Scientist: What is the target, and where does the binder sit?

Colleague: It is a KEOPS complex subunit from Methanonatronarchaeia, or possibly one domain of it. A nanobody is modelled against a mostly helical surface that mixes hydrophobic and charged side chains.

Scientist: The target sequence is: MREPEVMGKLELETDSPEVVYGAVEPDNLPNIKTEVTDGKVVFRYTFDNIRQAIASLDDILKCVDVAEEVDSLWK

The starting nanobody, numbered sequentially rather than by an antibody scheme, is: QVQLQESGGGLVQPGGSLRLSCAASGSTSGINLMGWYRQDPGKGRELVALIFNNGVPDYAGSVKGRFTISRDNAKNTVYLEMSSLKPEDTAVYYCNARNLRDRDGRAEFWGQGTQVTVSS

Structure prediction before any mutation:
Amino acid sequence: MREPEVMGKLELETDSPEVVYGAVEPDNLPNIKTEVTDGKVVFRYTFDNIRQAIASLDDILKCVDVAEEVDSLWK
Amino acid sequence: QVQLQESGGGLVQPGGSLRLSCAASGSTSGINLMGWYRQDPGKGRELVALIFNNGVPDYAGSVKGRFTISRDNAKNTVYLEMSSLKPEDTAVYYCNARNLRDRDGRAEFWGQGTQVTVSS
């Protein structure tokens, strides 16, 4: 039985989008496309199944932590 | 463990230039952010410039247009090229390296510092 495909988008607003992009981009999985647009870092993802999506969600949420830390370094 | 060794500091006249180097050694594979801080006696450390492992830089407003941070991944070395130096740039400059994705206390490493003095 074929498992369902999971897809989604996460947008991070940040004062330093190019810096945040640089901090996270090398660690992205092949199923995650990352770009910078208009003050945001945008992640687009597709996973083959729910188990893969759950295992990968933690990595996506780590990007939020990185964005917050990068923004805080300049305070 | 990561060891950072700064070099390139010295005495220079206002308007002059210096190039600082920071060579990283040890367990560097997890390091994704390096940068330079500076400190006057009796003050806290001030972030001056950052560079990510993909080469993207960021700068304090007070040094934009005068300082350039760059990276040589083959040598595990980060450079700070300082031009149009002012007396207020006088400080001990410290290299810093971080693993931003380490949740267990975020690994952070410091060099011993190199003195930059801008004086006529």

Colleague: The structures and all effects on binding are predictions, presumably sensible guesses, and none is a measurement. Each mutant is built on the best design so far, the incumbent, and compared with it.

Scientist: What does the nanobody swap N54Y do in CDR2?

Colleague: It is about level by the score, so the starting design stays. Asparagine rests on target G22, whereas tyrosine reaches target E25 and D27 in a shifted pose. Binder R103 loses its salt bridge to target D65, so gains and losses may cancel.

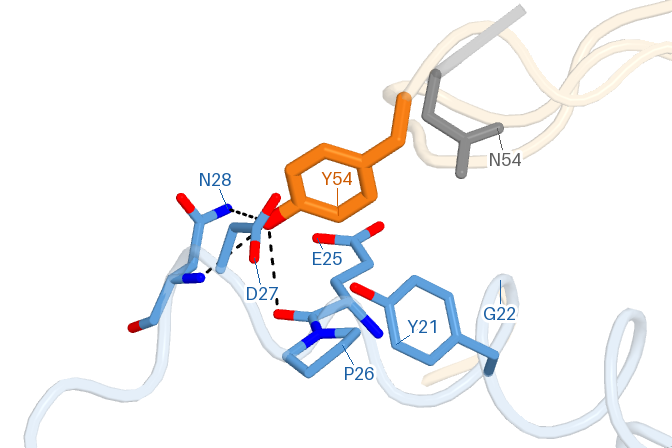
N54Y near target G22, E25 and D27, with the old side chain gray, the new one orange and target residues blue. These views use one predicted model apiece and draw its polar contacts as dashes; the discussion ignores those that don't recur across predictions.

Scientist: And R98V, in CDR3?

Colleague: That mutant is inferior by the score. Arginine forms a salt bridge with target E69, which short, uncharged valine cannot make. That loss may be why no reliable pose emerges.

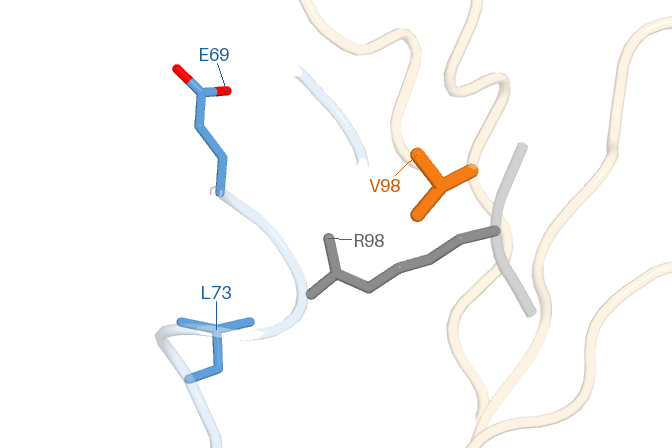
R98V beside target E69 and L73.

Scientist: How about L50M+D58Y, both in CDR2?

Colleague: By the score, the pair is inferior. Both original residues lie against target W74, and the aspartate also hydrogen-bonds to it and touches target V19. The replacements may fit poorly there, but the mutant's placement is uncertain and neither can be blamed alone.

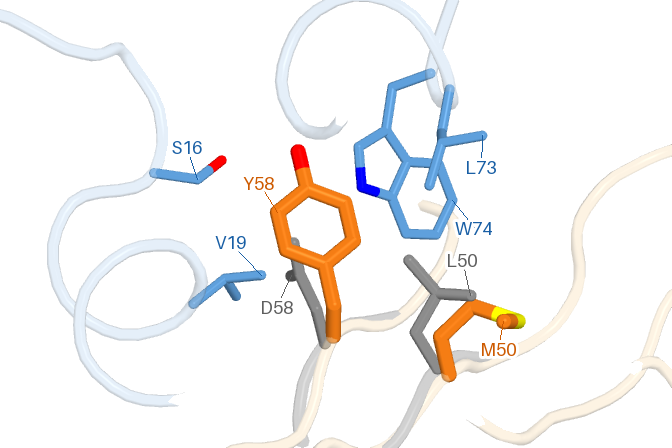
L50M+D58Y laid onto the earlier pose, with target S16, V19, L73 and W74.

Scientist: What comes of V56H+D102P?

Colleague: It is superior by the score and becomes the incumbent. In CDR2, position 56 trades target V19 for E18. In CDR3, the aspartate has no stable partner, while proline nestles against target K62 and V66. Binder R103 switches its salt bridge from target D65 to D59. Proline may stiffen the loop while adding nonpolar contact, though the two swaps are not separated here.

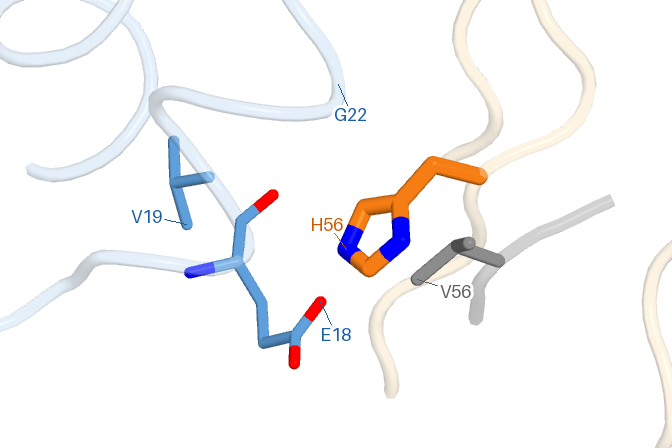
V56H with target E18, V19 and G22.

Scientist: Then P102T?

Colleague: Threonine is inferior by the score. Proline's fit against target K62 and V66 gives way to an unsettled pose, suggesting that its ring supplies a shape or backbone restraint that threonine lacks.

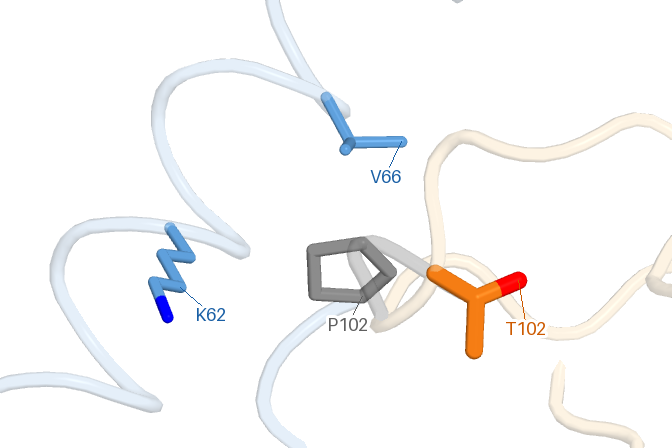
P102T next to target K62 and V66.

Scientist: Where does N54M+D58L land?

Colleague: It comes out inferior by the score, with no dependable pose. Binder N54 only grazes the target, but D58 hydrogen-bonds to target W74, which a leucine side chain cannot do. That is a plausible cause, although methionine may contribute.

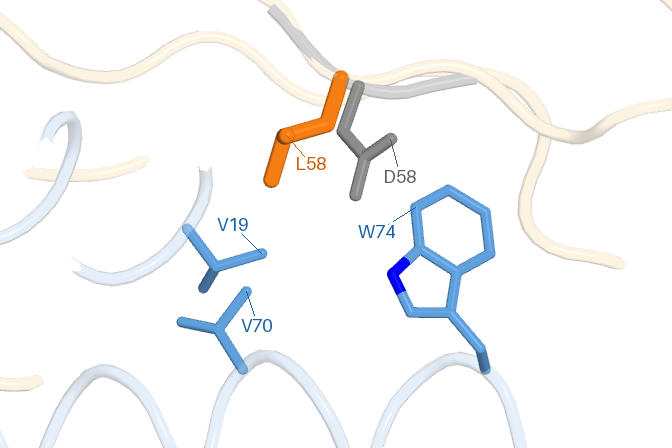
D58L among target V19, V70 and W74.

Scientist: What about F52L in CDR2?

Colleague: The mutant is inferior by the score. Phenylalanine covers target G22, A23 and V70, while leucine keeps only G22. The bridge from binder R103 to target D59 also disappears, and these losses probably explain the drop.

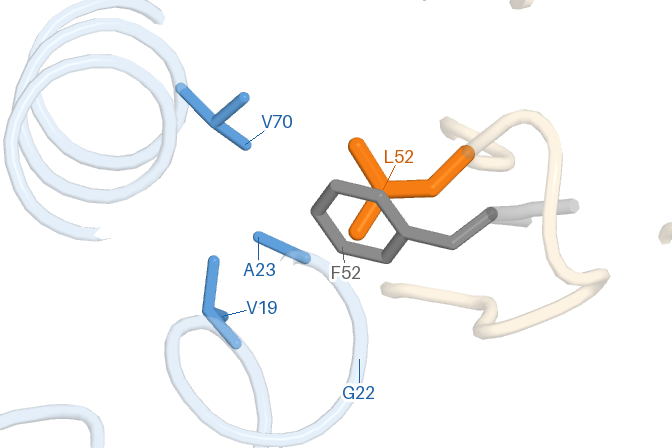
F52L facing target V19, G22, A23 and V70.

Scientist: And F52I?

Colleague: Isoleucine is far superior by the score, making this the incumbent. It keeps target G22 and A23 and exchanges V70 for V19. Isoleucine branches closer to the backbone than leucine, which may suit the shallow surface left by glycine and alanine. Binder D58 moves its hydrogen bond from target W74 to S16, while binder L100 gains target E69 and binder P102 gains target V24.

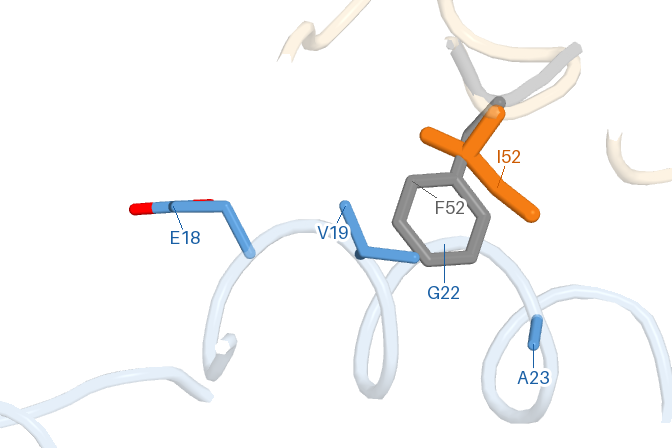
F52I with target V19, G22 and A23, the old binder laid onto the new pose.

Scientist: How does L100D fare in CDR3?

Colleague: By the score it is far inferior. Leucine leans on target E69, whereas aspartate just brushes target V66, possibly repelled by the glutamate. The pose moves, pulling binder I52 off target V19 and G22, and binder H56 off target E18.

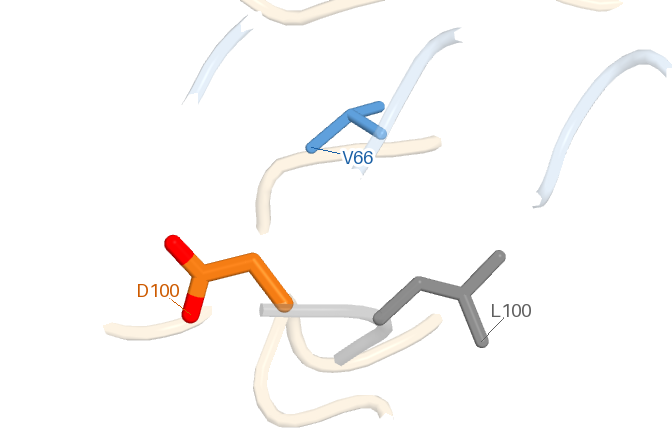
L100D near target V66, the old binder laid onto the new pose.

Scientist: What does N32Y do in CDR1?

Colleague: It too is far inferior by the score. Asparagine hardly reaches target A23, while tyrosine settles on target V66. The binder shifts, and again I52 loses target V19 and G22. The bulky ring seems to gain its contact at the expense of the CDR2 fit.

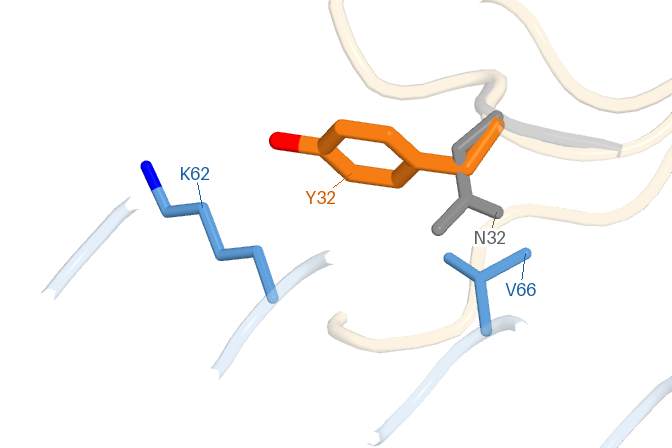
N32Y near target K62 and V66, the old binder laid onto the new pose.

Scientist: And R101G, in CDR3?

Colleague: Glycine is inferior by the score. Arginine lightly touches target A23, D27 and V66, and glycine misses D27. Although binder R106 gains a salt bridge to target D65, binder P102 loses target C63 and binder R103 loses target D59. Glycine's flexibility may loosen the loop.

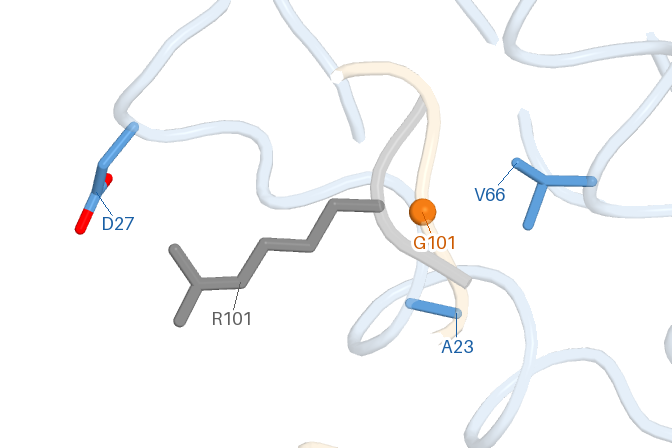
R101G alongside target A23, D27 and V66.

Scientist: What happens with I52L+Y59R in CDR2?

Colleague: Together they are far inferior by the score and cannot be placed reliably. Isoleucine spans target V19, G22 and A23, while the tyrosine only skims target W74. Leucine's earlier showing makes it a suspect, but arginine is not cleared.

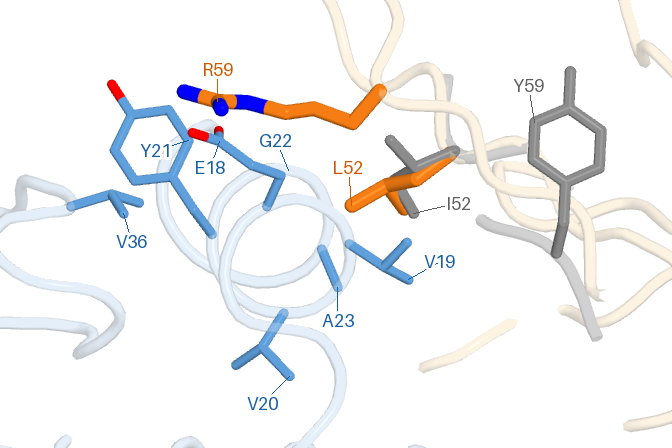
I52L+Y59R laid onto the earlier pose, with target V19, G22 and A23.

Scientist: And N54S+P102R?

Colleague: This pair is also far inferior by the score, with no trustworthy pose. Binder N54 is peripheral, but P102 sits among target V24, D27, K62, C63 and V66. A long, charged arginine may not fit that niche, though serine's share is unknown.

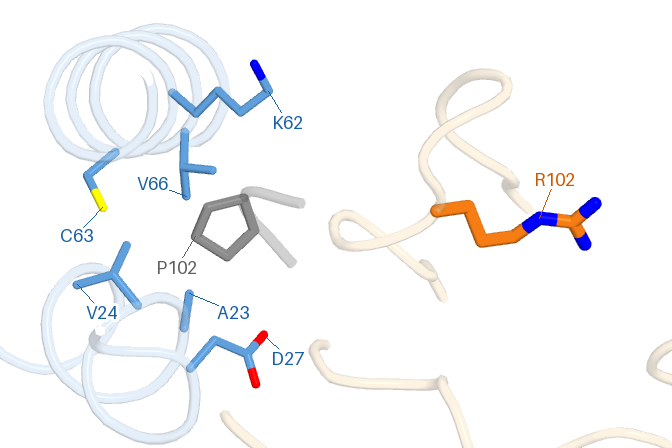
P102R laid onto the earlier pose, amid target V24, D27, K62, C63 and V66.

Scientist: What of H56S in CDR2?

Colleague: Serine is superior by the score, and this mutant takes over as incumbent. Both side chains lie against target E18, so the contacts do not explain the gain.

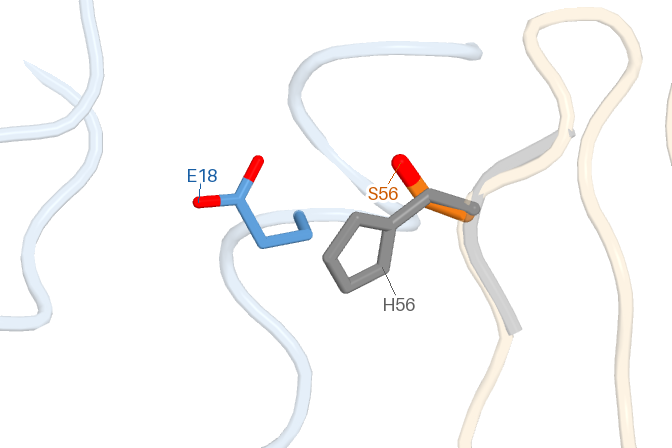
H56S beside target E18.

Scientist: How about N99Q in CDR3?

Colleague: The score is essentially unchanged, and the incumbent stays. Neither amide holds a steady contact with the target. Binder R103 stops resting against target D27, at no evident cost.

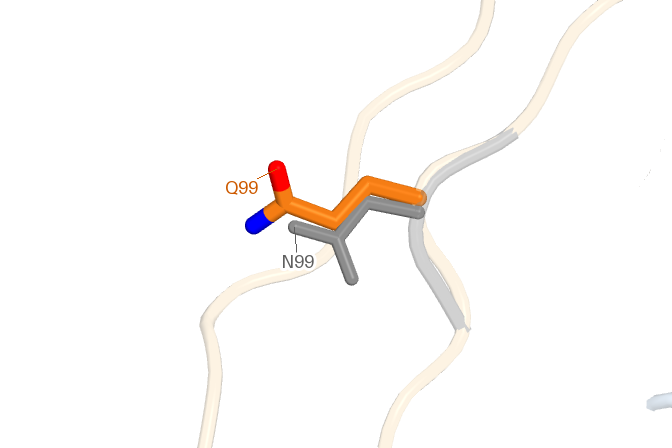
N99Q, with no target residue close enough to draw.

Scientist: What does I52Y+R98I give?

Colleague: A mutant far inferior by the score, whose pose is unresolved. In the incumbent, I52 meets target V19, G22 and A23, and R98 now lies along target L73. Tyrosine may crowd the helix, or isoleucine may lack arginine's reach, and the pair cannot tell us which.

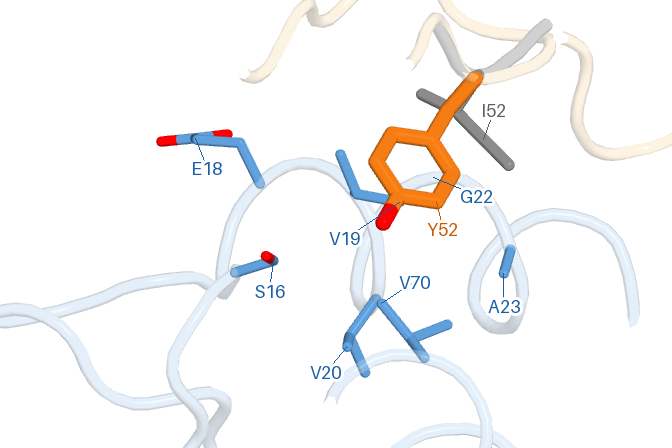
I52Y laid onto the earlier pose, with target V19, G22, A23 and V70.

Scientist: And I52S+R106N?

Colleague: That is inferior by the score. Serine keeps target V19 and G22 but loses A23, and asparagine in CDR3 gives up arginine's salt bridge to target E69. Some contacts appear, including a hydrogen bond from binder N32 to the backbone of target A23. They apparently fail to compensate, especially as binder P102 leaves target V24, D27 and K62.

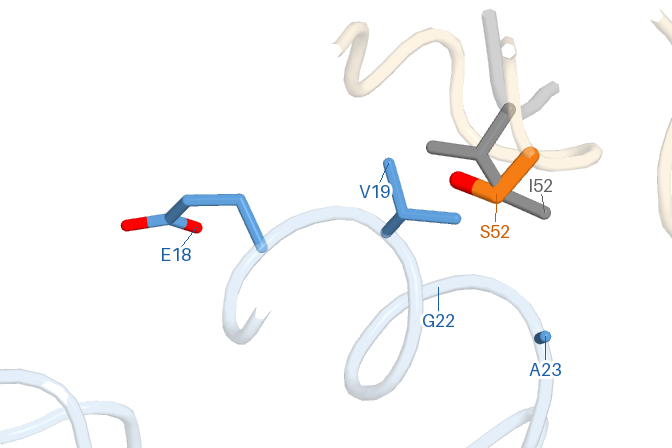
I52S facing target E18, V19, G22 and A23.

Scientist: What about D104S in CDR3?

Colleague: It roughly ties by the score and is not kept. Neither residue steadily engages the target, and extra contact between binder R106 and target E69 makes no clear difference.

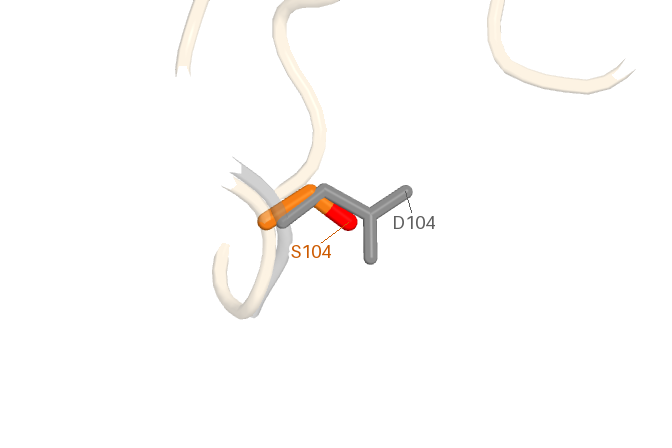
D104S, with no target residue near enough to show.

Scientist: Which design is best overall?

Colleague: The one carrying F52I+V56S+D102P, far superior to the start by the score and with a confidently predicted interface: QVQLQESGGGLVQPGGSLRLSCAASGSTSGINLMGWYRQDPGKGRELVALIINNGSPDYAGSVKGRFTISRDNAKNTVYLEMSSLKPEDTAVYYCNARNLRPRDGRAEFWGQGTQVTVSS

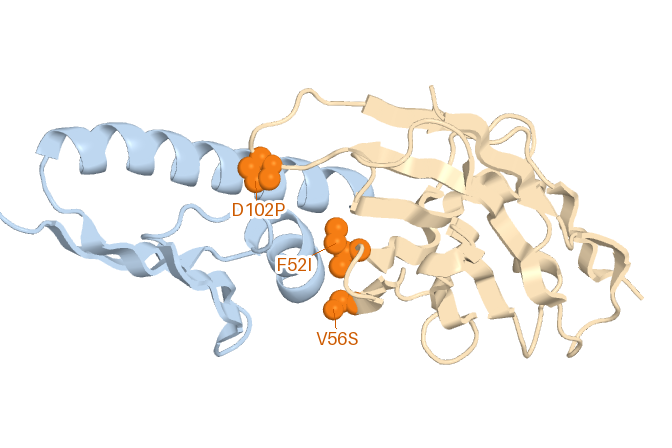
The final complex, target pale blue and binder pale orange, with the side chains changed by F52I+V56S+D102P as orange spheres.

Scientist: So what does this target want from a binder?

Colleague: The predictions favor closely fitted nonpolar side chains: isoleucine at binder position 52 against target V19, G22 and A23, and proline at binder position 102 among target V24, K62, C63 and V66. Binder L47 and L50 cover target L73 and W74. Nearby they favor small polar residues, with binder S56 against target E18 and binder D58 hydrogen-bonded to target S16.

In CDR3, binder R101, R103 and R106 pair with target D27, D59 and E69 respectively, while binder R98 rests on target L73 and binder L100 on target E69. Several of these roles come from modelled contacts alone, with no isolated swap to support them.

On the binder, the predictions argue against aspartate at 100, tyrosine at 32, valine at 98, glycine at 101 and giving up proline 102. At 52, hydrophobicity alone appears insufficient, since leucine and isoleucine, alike in size, move the score in opposite directions.